# Side-chain requirements of an antibody Fv against a PTS EIIA domain

The target was a PTS EIIA type-2 domain-containing protein from Furfurilactobacillus.

Target sequence: MIDSQELFFMSLSSSDSSLDAFQTMAQRLSQLQRVSDVDAFTDLIVKREAQGLTMIAPQILMPHAVGSVVLKNTVLVGLFPTLQHWNRGLSVRLIVMLATPNAAAAQNDPQLMTLLTKLADEQVTEKLVAQKTVSQVQLLLQ

Starting Fv, with heavy and light chains each numbered sequentially: VH: QITLKESGPTLVKPTQTLTLTCTVSGFSLSDFNVHWIRQPPGKALEWLGVIEDSGMFFYNAAFMSRLTITKDNSKNQVVLTMNNMDPVDTATYYCARKVGGVGAFAYWGQGTLVTVSS VL: DIQMTQSPSSLSASVGDRVTITCKASQDIGSFLAWYQQKPGKAPKLLIYDDDKRATGVPDRFSGSGYGTDFTFTISSLQPEDIATYFCQQYVMFPLTFGQGTKLEIK

Structure prediction before any mutation:
Amino acid sequence: MIDSQELFFMSLSSSDSSLDAFQTMAQRLSQLQRVSDVDAFTDLIVKREAQGLTMIAPQILMPHAVGSVVLKNTVLVGLFPTLQHWNRGLSVRLIVMLATPNAAAAQNDPQLMTLLTKLADEQVTEKLVAQKTVSQVQLLLQ
Amino acid sequence: QITLKESGPTLVKPTQTLTLTCTVSGFSLSDFNVHWIRQPPGKALEWLGVIEDSGMFFYNAAFMSRLTITKDNSKNQVVLTMNNMDPVDTATYYCARKVGGVGAFAYWGQGTLVTVSS
Amino acid sequence: DIQMTQSPSSLSASVGDRVTITCKASQDIGSFLAWYQQKPGKAPKLLIYDDDKRATGVPDRFSGSGYGTDFTFTISSLQPEDIATYFCQQYVMFPLTFGQGTKLEIK
């Protein structure tokens, strides 16, 4: 059973770039009191993505960051209204953004591990990107 | 100067556990992740996995049940552990680092051949 | 997993020849493709990344092109030191996957 206090959902607007989406999601994390500094968190996400893409399944990107700017383990799932076509042929419908204060907090969180196990299932990920609303995505991940 | 070097046993018996250490210099493991990749003789490279400071790890599903990657940033070391070795696991094992902002591997260790045989 | 399939599996050419190797991805990988050279007993050497960008120190005779699922690697004028096996690799999605290789021999 996934604790709803760690898993959050939002609808995303169409975006020309990954950075705009990351900034929007970081602002949401700040509104939820999960990160203390939007720009610092966004920078951590961008720095991690610069080391290589985090596509875990077709159309699903899993940007993640660790740092003291993160107040609690958090997963924020964002669904675009349509498939986004970003630079270099990157196609994204769903972002699963992971924020953790430190590695120990992430590794010792069985709810996070349960979510990651679900996301390793191709039948689950195929259904996720087919959903029209974020509420439908939430029902598949609860 | 960026360097990576694999070390560990070169001969392992079937069912034993392989432990390989990648020692790096010229960069910080907090800034760049190190991946493990292997190449069976005469065959394609196989990506094994990576562990990150975030606590996230990504393993090739084909090896996930037998594979553990750990790191110690203060020792500049990334360690591969692979359980239940089989003769089909005979390969040259590499550690490698990506070019920043790109998923391609520009920096490779020299590789170490591990033979799995009775 | 994204399968990377190279063609041909081997080829023989003369010094000065134009050599072309192709790589096909089992699904769209955009421009997230690299080419490597590997000589016997050595680690792979990165030649091309992001489809068409040469890595530092790589001679102009090496080039890449393509997009999506179909990619081409070219050596414009083959040199004796280019004897090697050449691999493509995708890095759009985990697990990272490599082509089976093309063995290039000089006649």

Every structure and binding outcome described here was predicted by computation, and nothing was measured.

## The heavy-chain loops around target R48, Q51 and H64

The first candidate, heavy D31L, ranked about level with the starting design, which remained the parent. The aspartate had formed a backbone hydrogen bond with target Q51, whereas leucine only grazed that residue. Either the bond mattered little, or new packing by heavy F57 and F58 offset its loss.

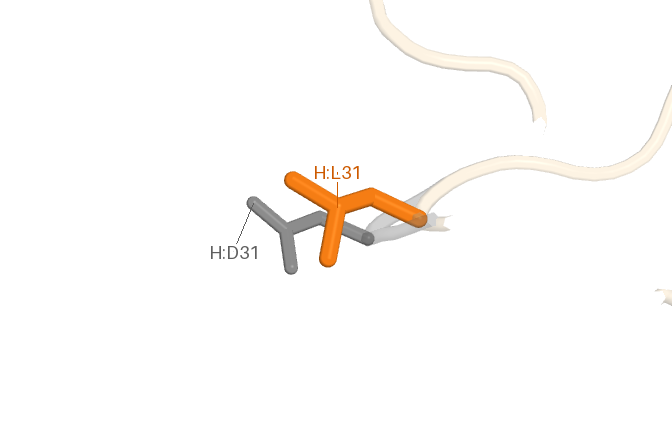
Heavy D31L, with the old side chain gray and the new one orange; target residues, blue in close-ups, are too distant to appear here. In every panel, a dashed line is a polar contact in that particular model; the text counts only contacts that most of the models share.

With heavy M56S/K98L and light G30Q, computed binding went down sharply. Heavy M56 had rested against target H64, L98 and L116, which the short serine scarcely reached. Heavy L98 gained contact with target L53 and light Q30 bonded to the backbone of target G89, but the pose shifted and light S31 lost hydrogen bonds to target R88. Removing nonpolar bulk at heavy 56 was a plausible cause, although it was not tested alone.

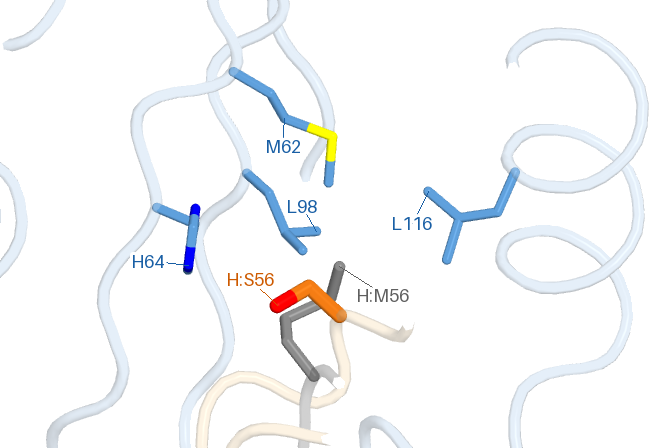
Heavy M56S beside target M62, H64, L98 and L116.

Heavy E52H was a poorer predicted binder than the parent. Glutamate had formed a salt bridge with target R48 and a hydrogen bond with target H64. Histidine kept a bond to H64 but lost the arginine, suggesting that the negative charge supplied something hydrogen bonding alone could not.

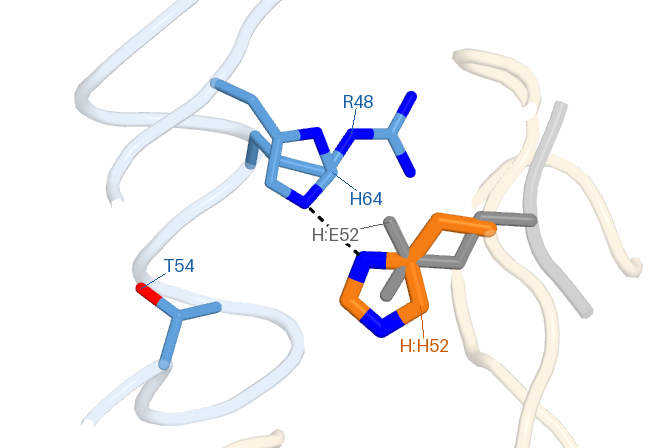
Heavy E52H with target R48, T54 and H64.

Heavy E52Q/G101L with light F94T came out far behind in the prediction. The complex could not be modelled reliably, so the new contacts were unknown. Glutamine lacks the charge that had paired heavy 52 with target R48, but the other replacements may also have contributed.

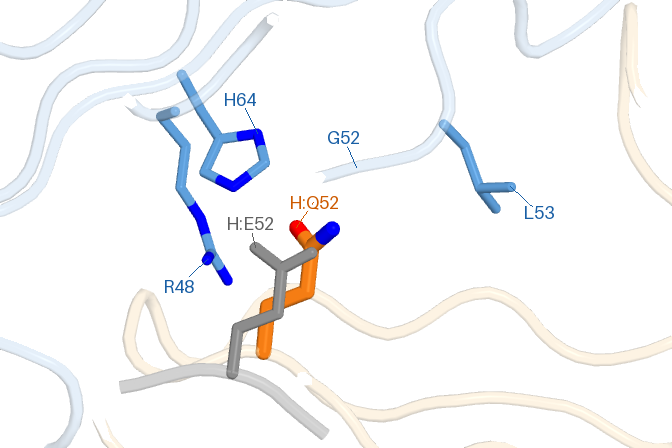
Heavy E52Q near target R48, G52, L53 and H64.

Combining heavy S54N/M56F with light M93L gave a candidate that ranked far worse. Heavy N54 still met target V66, and light L93 still lay against target M55, A57 and P58. Heavy F56 kept target L98 and L116 while exchanging H64 for L112. A rigid ring may have fitted less well than flexible methionine, but these modest changes did not explain so large a drop.

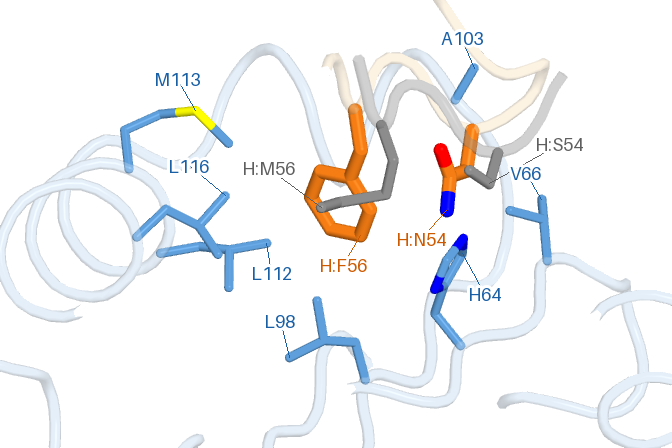
Heavy S54N/M56F among target H64, V66, L98, L112 and L116.

Heavy E52Q/D53S/S54G was a much poorer predicted binder and yielded no dependable pose. It removed two negative charges from CDR-H2, including the partner of target R48, along with the serine side chain that had met target V66. This was consistent with a need for glutamate at heavy 52, without isolating it.

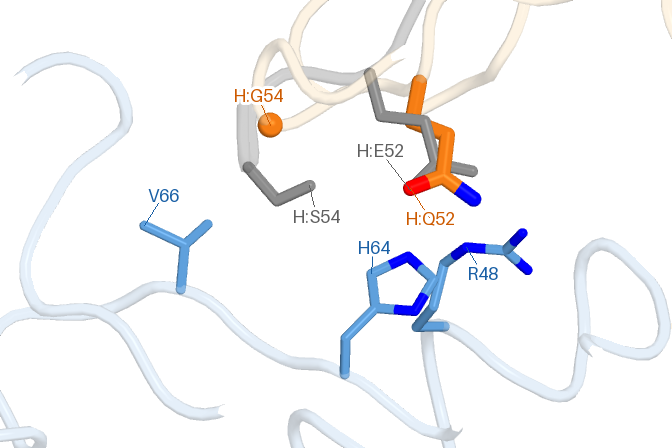
Heavy E52Q/S54G, laid onto the parent's pose, with target R48, H64 and V66.

## The light-chain loops at target M55 and R88, and the adjoining heavy-chain contacts

Light F94M ranked better and became the parent. Both residues made the same main-chain hydrogen bond with target M55, so the local contacts did not explain the gain. Elsewhere, heavy F57 reached target M113, and light D1 formed a backbone hydrogen bond with target E122, despite bringing like charges together. The flexible methionine may have allowed the Fv to settle a little differently.

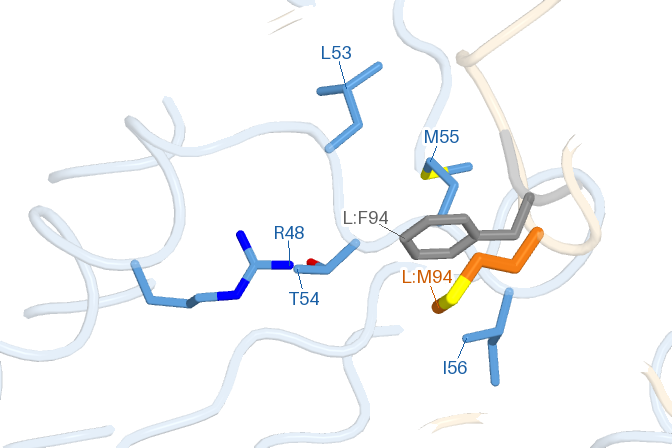
Light F94M with target R48, L53, T54, M55 and I56.

On this parent, heavy D53T/M56T with light S31W sent computed binding far down. Heavy D53 had been hydrogen-bonded to target Q51, heavy M56 had lain against target H64 and V66, and light S31 had bonded to target R88. No trustworthy pose emerged, so the loss could not be divided between the two branched threonines and the bulky tryptophan.

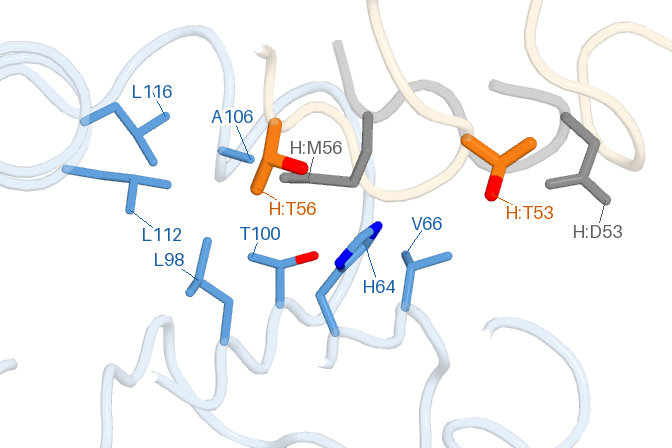
Heavy D53T/M56T near target H64, V66, L98, T100 and L116.

Heavy N33F with light G30N/M93Q came out ahead in the prediction, and all three were carried forward. Heavy 33 traded a hydrogen bond to target Q51 for packing against R48 and Q51, whose long side chains offer a surface for an aromatic ring. Light N30 bonded to the backbone of target R88, a residue the glycine had only brushed. Light Q93 retained target M55 and A57 but gave up I56 and P58. Heavy F57 and M64 also gained target A106 and T117, respectively. No single replacement could be credited.

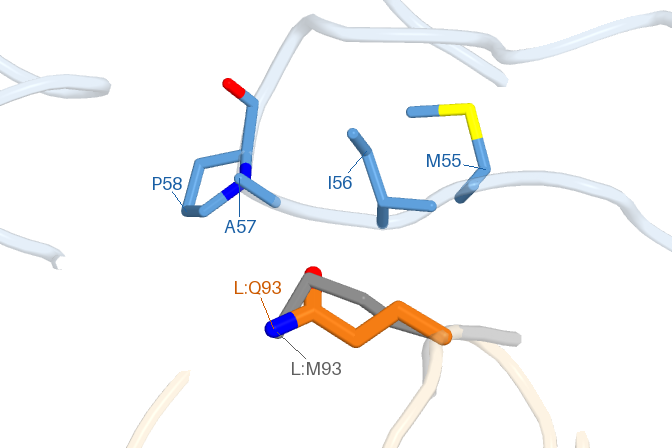
Light M93Q alongside target M55, I56, A57 and P58.

The single replacement light V92D ranked far worse. Valine and aspartate both made only glancing contact with target L53 and M55, so no lost interaction accounted for the result. A likely inference is that a carboxylate was costly to shield from water beside these nonpolar residues, or that it disturbed CDR-L3.

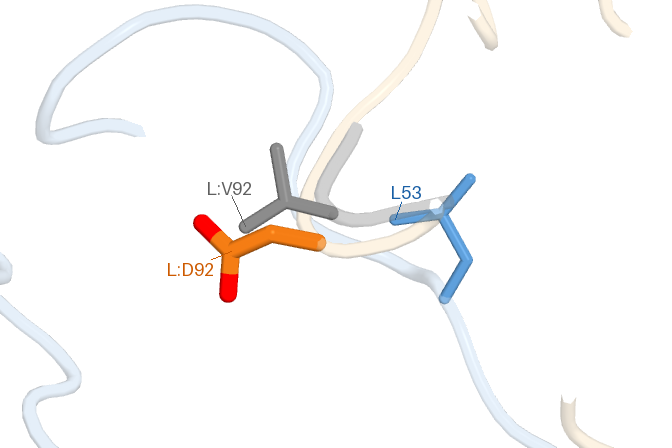
Light V92D next to target L53.

Computed binding went down with heavy F33D and light F32I/D50G. Heavy 33 lost its hold on target R48 and Q51. Light F32 had spanned target L53, R88 and L90, whereas isoleucine merely skimmed the first two, and light 50 lost a marginal contact with R88. New packing by heavy V102 and light Q93 did not compensate, which suggested that one or both rings had been useful.

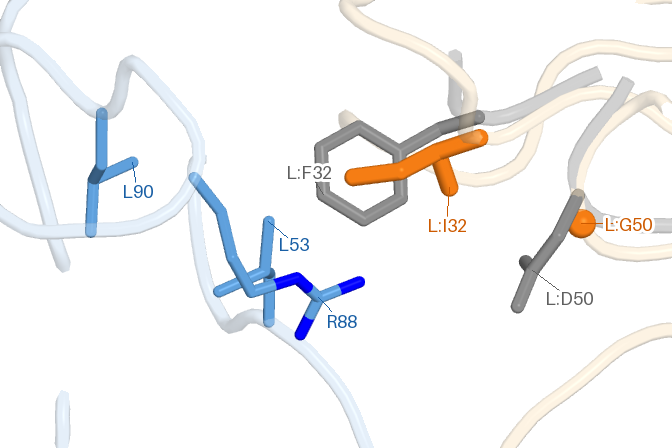
Light F32I/D50G facing target L53, R88 and L90.

Heavy G103D with light F32Y/D52S was a better predicted binder and became the parent. Light Y32 kept a ring against target L53 and R88 and added a hydrogen bond to the R88 backbone, though it no longer lay against L90 and light N30 lost its own bond to R88. Heavy D103 sat at the fringe of target Q51 and L53, while light 52 had no consistent contact before or after. Further hydrogen bonds joined heavy K98 to the backbone of target Q51, and heavy I69 to target Q107. The tyrosine hydroxyl offered a reasonable explanation, but its effect was not separated from the others.

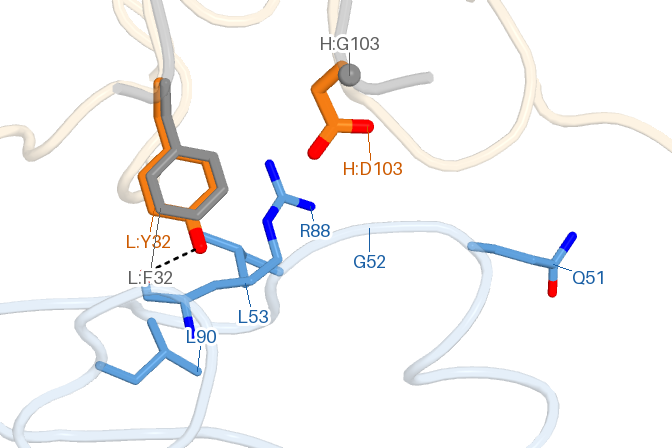
Light F32Y and heavy G103D with target Q51, G52, L53, R88 and L90.

## Contacts at target V66, Q51 and G89

Heavy D31E/S54T with light V92G left computed binding essentially unchanged, and the parent was retained. Heavy E31 stayed marginal to target Q51, threonine met target V66 as serine had, and light G92 made only faint contacts. Added packing against target A106 and L90 may have balanced hydrogen bonds lost by heavy D53 and I69. Tolerance of glycine suggested that the earlier penalty at light 92 arose from introducing aspartate more than from removing valine.

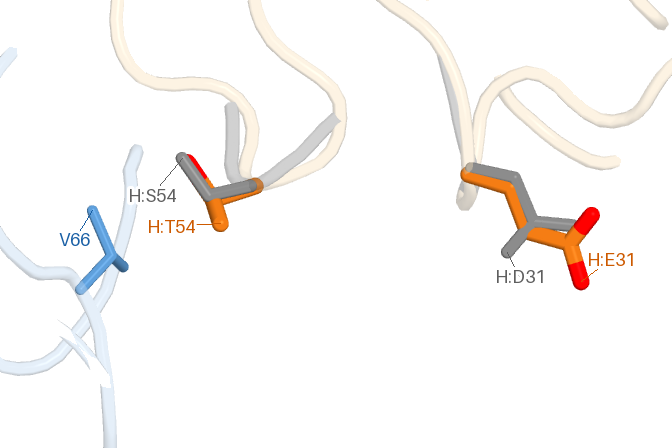
Heavy D31E/S54T with target V66.

Heavy F32H/S54T/G100D ranked about the same as the parent and was not kept. Heavy 32 and 100 had no persistent contact with the target in either form, and heavy T54 again preserved the contact with target V66. Either small hydroxyl-bearing side chain appeared acceptable there.

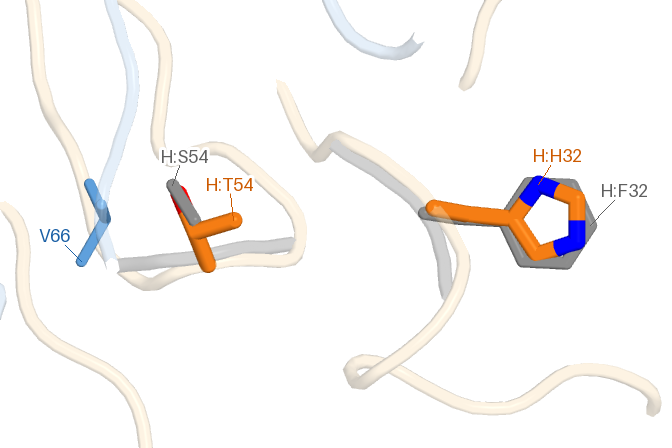
Heavy F32H/S54T with target V66.

Heavy K98A with light N30V/Y32F came out behind in the prediction. Each replacement removed a hydrogen bond to the target backbone, at Q51, G89 and R88, respectively. Light V30 and F32 still packed against the target, and heavy M56 and F58 gained nonpolar contacts, but heavy D53 lost target Q51 and heavy F57 lost target A106 and Q107. Packing apparently could not substitute for the polar groups, although their individual shares were unresolved.

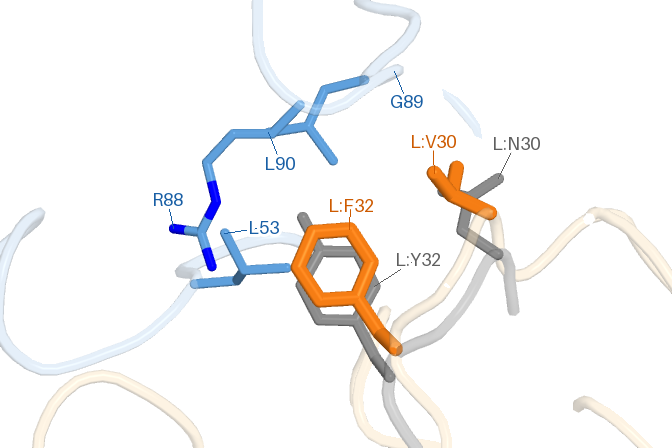
Light N30V/Y32F beside target L53, R88, G89 and L90.

## The interface as a whole

The best design carried heavy N33F/G103D and light G30N/F32Y/D52S/M93Q/F94M. It ranked far better than the starting Fv, and its interface was predicted with confidence.

Final sequence: VH: QITLKESGPTLVKPTQTLTLTCTVSGFSLSDFFVHWIRQPPGKALEWLGVIEDSGMFFYNAAFMSRLTITKDNSKNQVVLTMNNMDPVDTATYYCARKVGGVDAFAYWGQGTLVTVSS VL: DIQMTQSPSSLSASVGDRVTITCKASQDINSYLAWYQQKPGKAPKLLIYDDSKRATGVPDRFSGSGYGTDFTFTISSLQPEDIATYFCQQYVQMPLTFGQGTKLEIK

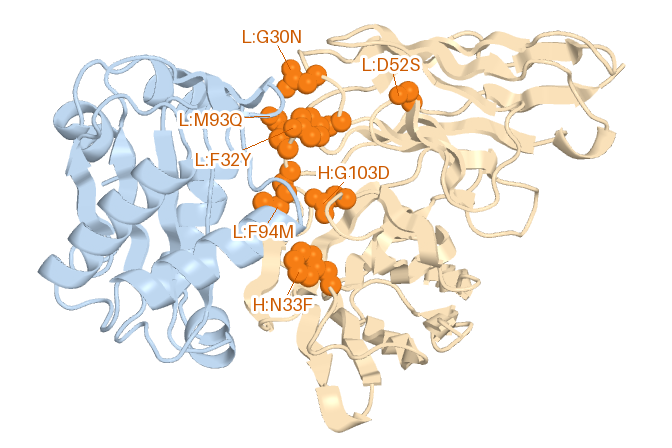
The final complex, with the target pale blue, the binder pale orange and side chains that differ from the start as orange spheres.

The predictions favored a binder anchored by CDR-H2. Glutamate at heavy 52 engaged target R48 and H64, serine or threonine at heavy 54 met V66, and methionine at heavy 56 covered H64 and V66. Aromatic residues at heavy 57 to 59, which were never varied, extended this surface over target M62, L98 and M113.

Around that core, the better-ranked designs had a ring at heavy 33 against target R48 and Q51, and tyrosine at light 32 against target L53 and R88. That tyrosine, light N30 and heavy K98 all bonded to the target backbone, although the evidence for these positions came from combined replacements. Near target M55, methionine was preferred to phenylalanine at light 94, and glutamine was accommodated at light 93.

The predictions most directly disfavored histidine in place of glutamate at heavy 52 and aspartate at light 92. Less directly, they argued against neutral glutamine at heavy 52, short polar or rigid aromatic residues at heavy 56, removal of the rings at heavy 33 and light 32, and exchanging hydrogen bonds to the target backbone for nonpolar contact alone.